# Redesigning a minibinder for a Paenibacillus DUF2524 family protein

Target sequence: MKNHLQEIASELDNTANFIEAAVETLSDIEIEFGHLREGMDTAVFRGEQQFYYREHHRQVRLLSHLMRHVLDELRGSSEKASELTQTLFKTVREESEATSA

Starting binder: RRRRRRYRRLRARIRAHGGRAGRRALRLFRIFYEEVLPSGSRRYFRLFLRILRRQRRQAARTDPSLAELYAAIERLARRMWREARR

Backbone model:
């Protein structure tokens, strides 16, 4: 019976899709850091950095917090993928042994 | 204020769920309340919602009560966002 292998494959697919979506979110956060850097560069060039410091500091805090949260998601997903891979190897081995019997 | 009371009430409900999953949800809700909402940035709000919805989908697979907490967070966050933009 292959239902167990199908369950593992489905879970791996779900995990891979979750990782892809999280990486896309990290890319969006990187883009927002780019916008923030450009704003800070402009403020420095114009000698206006003191007027914007509080605003820019909040933006740094916000983006840093969001990035950390998404990285934590990715760490958990990587751990799940590793667990599923080990289960897969075990299941394949057990099915090979059962077929030989 | 009513906004702070609503925040504390839902925060307590999330804390009661407990565990690592509860702490993660609480962290995300706190980031919204303390950083995203005051920022006034629709772009940052959309990032927050994307993260929140992904967490809800993940939770729905194994922990329906956690998924309901994420749904409650989204509803309250959208309400607070609308009220702050008046």
């Amino acid at each position: 019976m292959k239902n167990h292998l199908q369950e593992i494959a489905s879970e791996l697919d779900n995990t891979a899709n979750f990782i892809e979506a999280a990486v896309e979110t990290l890319s969006d956060i990187e883009i927002e850091f780019g916008h923030l850097r450009e704003g800070m560069d402009t403020a420095v060039f114009r000698g206006e950095q003191q007027f914007y410091y509080r605003e820019h500091h909040r933006q740094v805090r916000l983006l840093s917090h969001l990035m950390r949260h998404v990285l934590d998601e990715l760490r958990g997903s990587s751990e799940k993928a590793s667990e599923l891979t080990q289960t897969l190897f075990k299941t394949v081995r057990e099915e090979s042994e059962a077929t030989s019997a | 204020r009513r906004r702070r009371r609503r925040y504390r009430r839902l925060r307590a409900r999330i804390r009661a769920h407990g565990g690592r999953a509860g702490r993660r949800a609480l962290r995300l809700f706190r980031i919204f309340y303390e950083e995203v909402l005051p920022s006034g940035s629709r772009r940052y709000f959309r990032l927050f919602l994307r993260i929140l919805r992904r967490q809800r989908r993940q939770a729905a697979r194994t922990d329906p009560s956690l998924a309901e907490l994420y749904a409650a967070i989204e509803r309250l966050a959208r309400r607070m966002w609308r009220e702050a933009r008046r």

All structures and effects described here are a model's predictions, plausible but untested by experiment.

## 1. Position 35

The binder's Glu35, in its second helix, forms salt bridges with target Arg58 and Arg61. Would you expect aspartate in its place to loosen the hold?

No, the predicted hold is unchanged, and the parent sequence stays. The shorter Asp35 loses target Arg58 but keeps Arg61 and hydrogen-bonds to His65, perhaps an even trade.

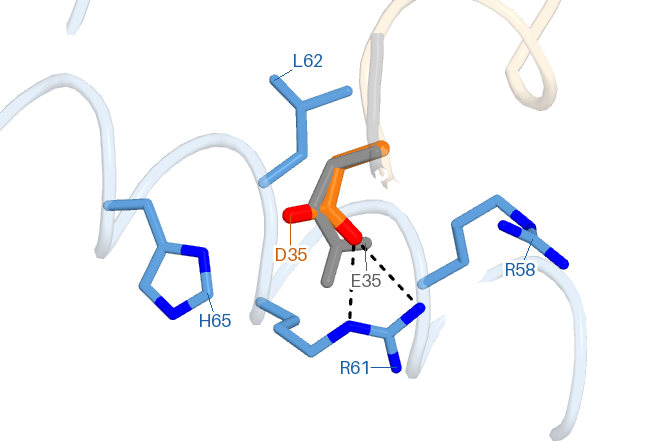
Aspartate (orange) in place of Glu35 (gray), with target Arg58, Arg61, Leu62 and His65 in blue. Throughout, dashed lines are the polar contacts of just the one model drawn; the text goes by what most predictions agree on, which may be fewer bonds.

## 2. Position 24

Arg24, in the same binder helix, rests against target His69. Should we worry about glutamine in its place?

No, it is predicted to enhance binding, and this variant becomes the parent sequence. Gln24 hydrogen-bonds to target His69 and also lies against Glu73. A shorter, uncharged side chain may fit this spot better.

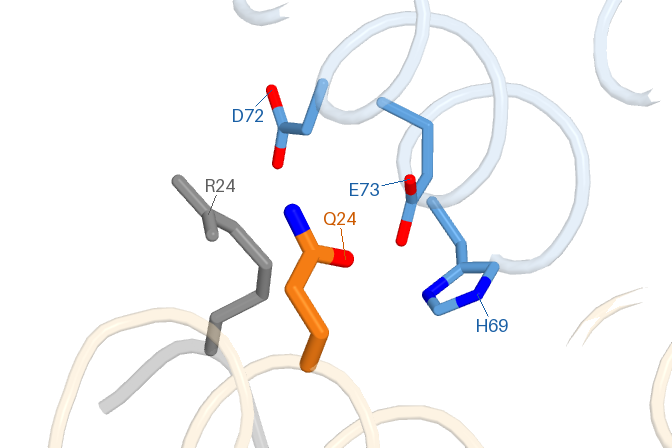
Glutamine in place of Arg24, with target His69, Asp72 and Glu73.

## 3. Position 50

Arg50, in the binder's third helix, forms a salt bridge with target Asp28. Is lysine tolerated in its place?

Yes, with about the same predicted affinity, so the parent sequence stays. Lys50 keeps the bridge, suggesting that either positive side chain will do.

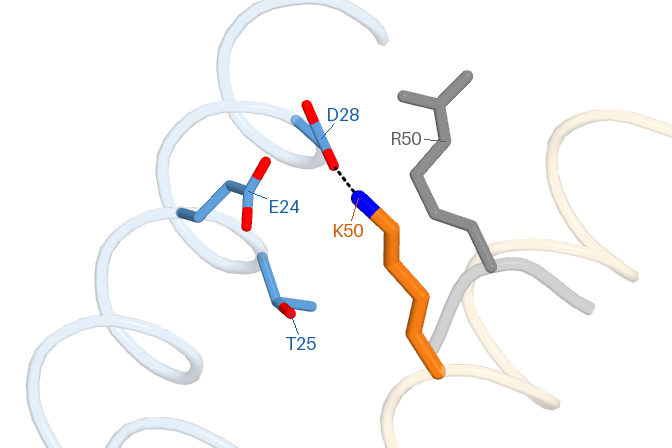
Lysine in place of Arg50, with target Glu24, Thr25 and Asp28.

## 4. Position 54

The binder's Arg54 pairs with target Glu24 and Asp28 and hydrogen-bonds to Thr25. Imagine tyrosine in its place: how would affinity compare?

It is predicted to be far lower, and the change is dropped. Tyr54 lies against target Phe18 and Ala21, but that packing apparently cannot replace a positive charge reaching into an acidic patch.

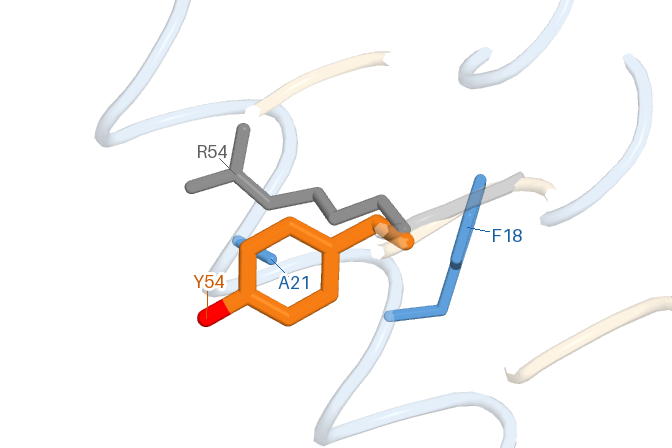
Tyrosine in place of Arg54, with target Phe18 and Ala21 and the old binder laid onto the new pose.

## 5. Positions 28, 47 and 50

In the binder, Leu28 touches target His69, Leu47 touches Asp28, Glu32 and Leu66, and Arg50 pairs with Asp28. Is it harmful to put valine in place of Leu28, glutamate in place of Leu47 and asparagine in place of Arg50?

Yes, predicted binding falls sharply, and the variant is discarded. The model finds no reliable arrangement for the complex. Adding a negative charge near the target's acids while removing a positive one could explain this, though no change is tested alone.

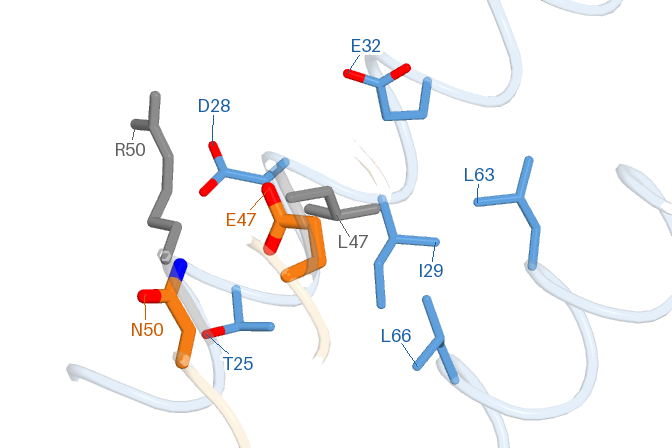
Glutamate in place of Leu47 and asparagine in place of Arg50, with target Asp28, Glu32 and Leu66.

## 6. Positions 35 and 58

The binder's Glu35 pairs with target Arg61, while its Gln58 touches Asn17, Phe18 and Ala21. Say we put glutamine in place of Glu35 and valine in place of Gln58: gain, loss or no real change?

A predicted gain, giving a new parent sequence. Gln35 gives up the salt bridge but stays against target Leu62 and His65, and Val58 meets Asn17 and Phe18. Nonpolar valine may suit that aromatic ring, but the credit belongs to the pair.

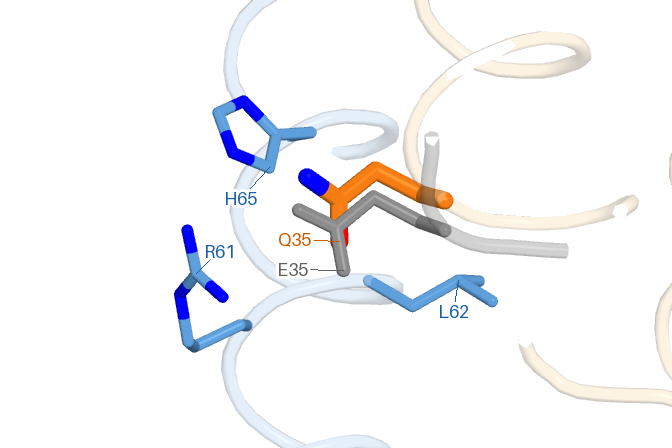
Glutamine in place of Glu35, with target Arg61, Leu62 and His65.

## 7. Positions 36 and 59

The binder's Val36 touches target Leu62, and its Ala59 only grazes Phe18. Would leucine in place of Val36 and valine in place of Ala59 loosen the hold?

No, the modelled hold is much the same, and neither is adopted. Leu36 still meets target Leu62 and Val59 reaches Phe18, but packing lost elsewhere, including binder Ile51 against target Leu66, may offset this.

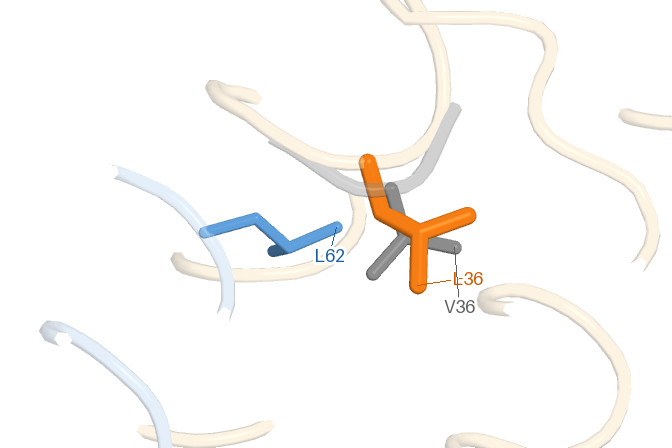
Leucine in place of Val36, with target Leu62.

## 8. Positions 24, 43 and 50

The binder's Gln24 hydrogen-bonds to target Glu73, while its Arg43 and Arg50 pair with Glu32 and Asp28. Is there reason to worry about glutamate in place of Gln24, leucine in place of Arg43 and histidine in place of Arg50?

Yes, binding is predicted to be far worse, so the parent sequence stands. No dependable complex emerges. Each change makes the binder less positive opposite acidic residues, a plausible shared cause.

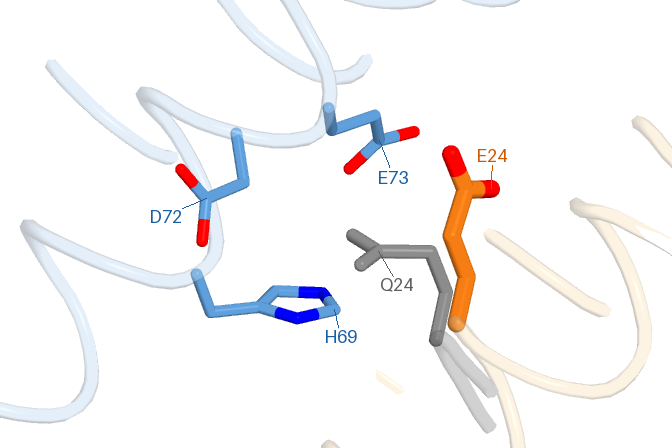
Glutamate in place of Gln24, with target His69, Asp72 and Glu73.

## 9. Position 62

Thr62, late in the binder's third helix, hydrogen-bonds to target Asn14. Is glutamate tolerated in its place?

Yes, predicted affinity holds steady, and the parent sequence is kept. Glu62 still touches target Asn14 and hydrogen-bonds to Ser10 instead, so this edge of the interface seems forgiving.

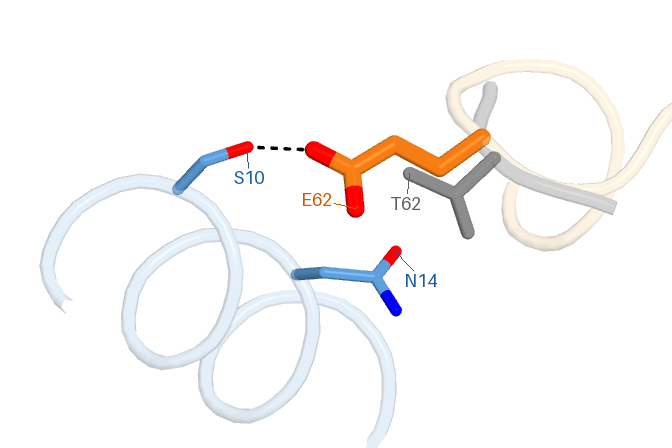
Glutamate in place of Thr62, with target Ser10 and Asn14.

## 10. Positions 27, 55 and 59

The binder's Arg27 pairs with target Asp72 and touches His69, while its Gln55 and Ala59 only brush the target near Phe18. Imagine glutamine in place of Arg27, glutamate in place of Gln55 and valine in place of Ala59: how would affinity compare?

It is predicted to be higher, and all three enter the parent sequence. Gln27 hydrogen-bonds to target His69 and Asp72, Glu55 hydrogen-bonds to His69, and Val59 meets Phe18. Engaging the histidine from both helices may help, although the contributions cannot be separated.

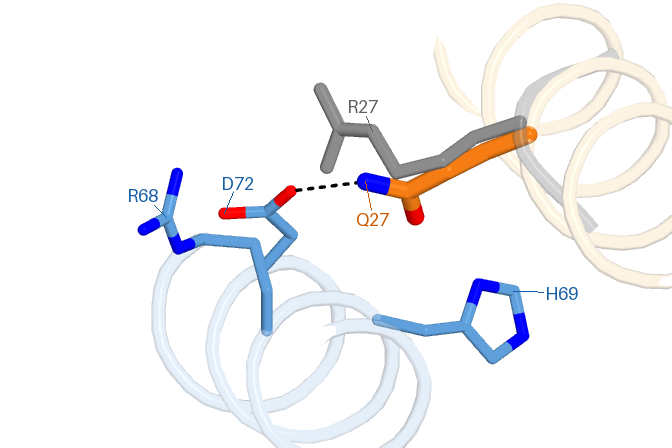
Glutamine in place of Arg27, with target Arg68, His69 and Asp72.

## 11. Position 55

The binder's Glu55 now hydrogen-bonds to target His69. Is leucine in its place deleterious?

Yes, predicted binding weakens, so glutamate stays. Leu55 settles against target Phe18 instead, and binder Gln24 loses its bond to the backbone of target His69. Polar contact with the histidine seems worth more here than extra nonpolar packing.

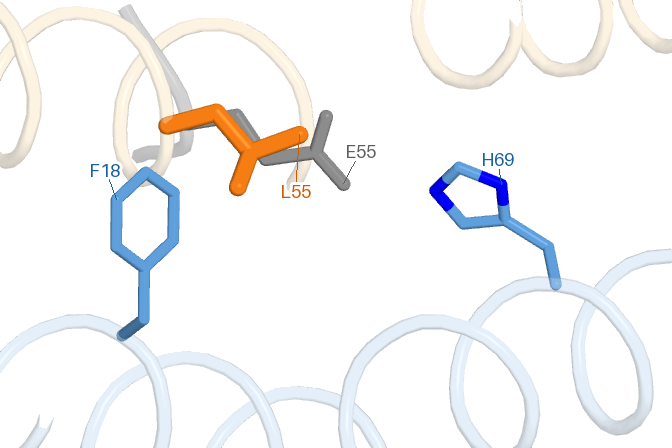
Leucine in place of Glu55, with target Phe18 and His69.

## 12. Positions 31, 50 and 54

The binder's Ile31 lies against target His65, Leu66 and His69, its Arg50 pairs with Asp28, and its Arg54 with Glu24 and Asp28. With leucine in place of Ile31, tyrosine in place of Arg50 and asparagine in place of Arg54, does binding gain, lose or stay level?

The model predicts a large loss, and the variant is set aside. The binder has no convincing placement, possibly because both arginines facing the acidic patch are gone. Leu31's own effect is unknown.

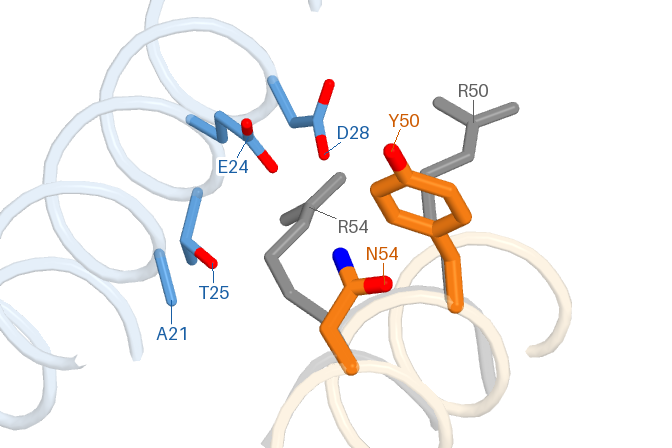
Asparagine in place of Arg54 and tyrosine in place of Arg50, laid onto the earlier design's pose, with target Glu24, Thr25 and Asp28.

## 13. Positions 50 and 54

The binder's Arg50 and Arg54 share target Asp28 as a partner. Would serine in place of Arg50 and tyrosine in place of Arg54 loosen the hold?

Yes, the predicted hold is far weaker, and both arginines stay. The model cannot place this binder with confidence. Tyr54 was already costly alone, so serine's share is unclear.

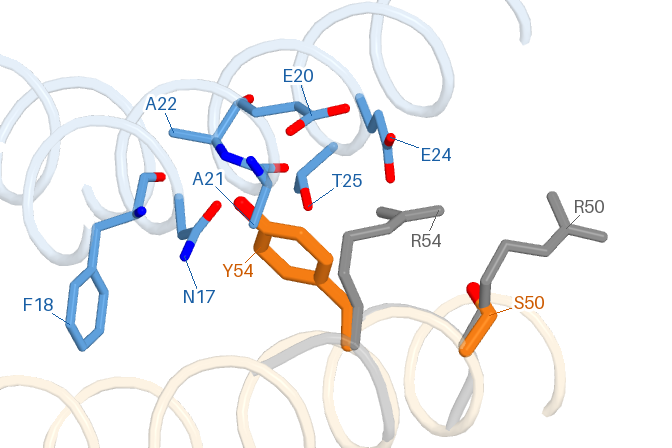
Tyrosine in place of Arg54 and serine in place of Arg50, laid onto the earlier design's pose, with target Phe18, Ala21, Glu24 and Thr25.

## 14. Positions 43, 44 and 58

The binder's Arg43 pairs with target Glu32, its Tyr44 lies against Glu32, Gln59, Leu62 and Leu63, and its Val58 touches Asn17 and Phe18. Should we worry about glutamate in place of Arg43, lysine in place of Tyr44 and leucine in place of Val58?

Yes, binding is expected to suffer badly, and none is kept. The complex has no trustworthy structure. Losing the aromatic ring over the target's leucines is one possible cause, and repulsion from its Glu32 is another.

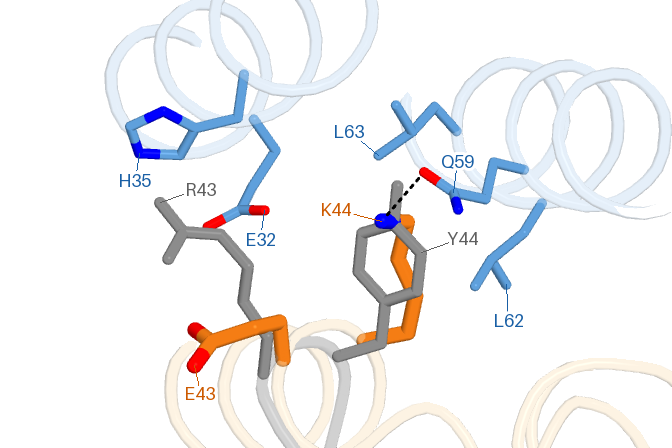
Lysine in place of Tyr44 and glutamate in place of Arg43, with target Glu32, His35, Gln59, Leu62 and Leu63.

## 15. Position 43

Besides pairing with target Glu32, the binder's Arg43 hydrogen-bonds to His35. Is proline tolerated in its place?

Yes, computed affinity is about the same, and the parent sequence stays. Pro43 makes no lasting contact, so the arginine's bonds appear dispensable. The position lies near the start of the third helix, where proline is often accommodated.

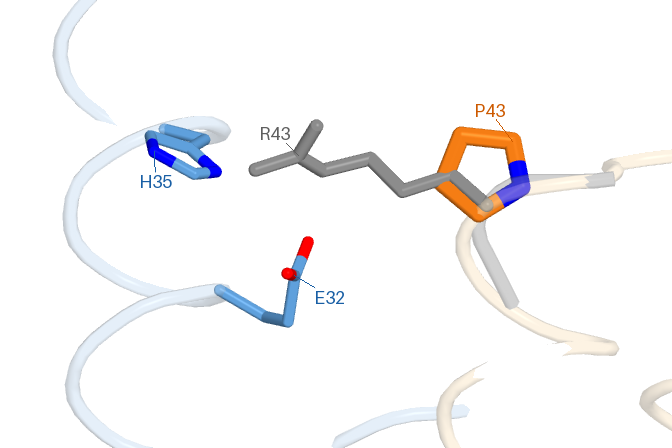
Proline in place of Arg43, with target Glu32 and His35.

## 16. Positions 43, 54 and 61

The binder's Arg43 pairs with target Glu32, its Arg54 with Glu24 and Asp28, and its Arg61 with Asp13. Imagine glutamate in place of Arg43 and Arg61, and leucine in place of Arg54: how would affinity compare?

It is predicted to be far lower, and the variant is dropped. Leu54 lies against target Phe18, Ala21, Ala22 and Thr25, Glu43 touches Glu32, and Glu61 skims Asn14. Packing again seems a poor substitute for Arg54's charge, though the reversed charges may also hurt.

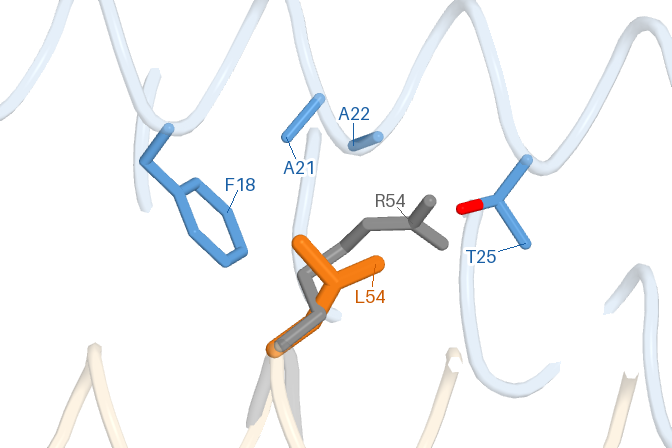
Leucine in place of Arg54, with target Phe18, Ala21, Ala22 and Thr25 and the old binder laid onto the new pose.

## 17. Positions 24 and 42

The binder's Gln24 hydrogen-bonds to target His69, while its Arg42 has no regular contact. Are leucine in place of Gln24 and glutamate in place of Arg42 deleterious?

No, they are predicted to be neutral, and the parent sequence stays. Leu24 lies against target His69, Asp72 and Glu73, and Glu42 remains unengaged. Position 24 may need a snug, uncharged side chain more than a hydrogen bond.

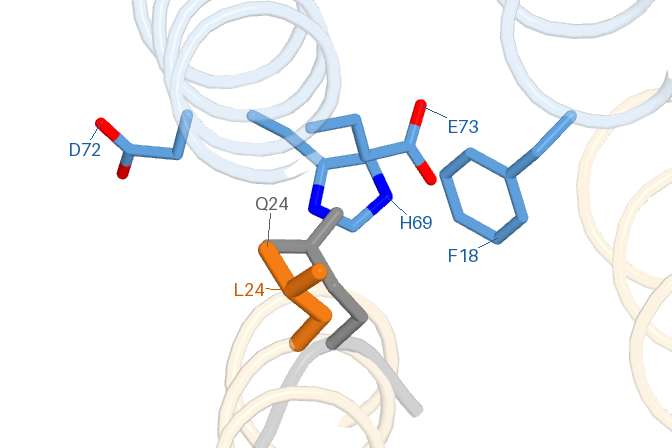
Leucine in place of Gln24, with target Phe18, His69, Asp72 and Glu73.

## What this target wants

The best design is variant 10, which carries Gln24, Gln27, Gln35, Glu55, Val58 and Val59. It is predicted to bind far better than the starting binder, with a confidently modelled interface.

Final sequence: RRRRRRYRRLRARIRAHGGRAGRQALQLFRIFYEQVLPSGSRRYFRLFLRILRRERRVVARTDPSLAELYAAIERLARRMWREARR

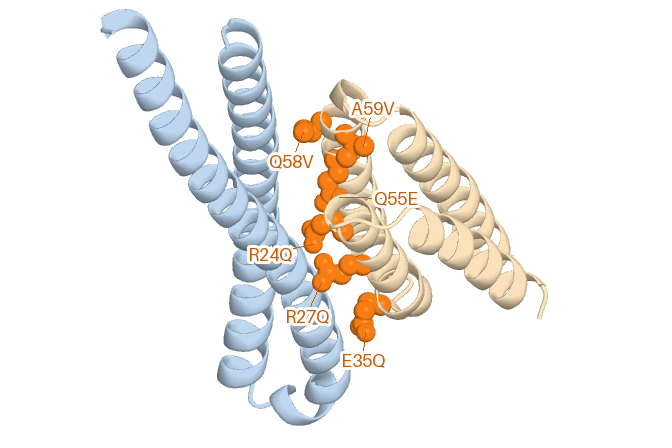
The final complex, with the target pale blue, the binder pale orange and side chains that differ from the start as orange spheres.

The predictions favor positive charge facing target Glu24 and Asp28: arginine at binder position 54, and arginine or lysine at 50. Around target His69, they favor glutamate over leucine at 55 and an uncharged residue at 24, with Gln27 adding hydrogen bonds.

The best design also lays Ile31, Val36, Tyr44, Leu47 and Ile51 over the target's patch of Leu62, Leu63 and Leu66, and Val58 and Val59 against its Phe18, although none of these is tested alone. Binder positions 35, 43 and 62 appear more flexible.

Above all, the predictions argue against trading Arg54 for nonpolar packing, putting leucine at 55, or making several positions less positive at once opposite the target's acids.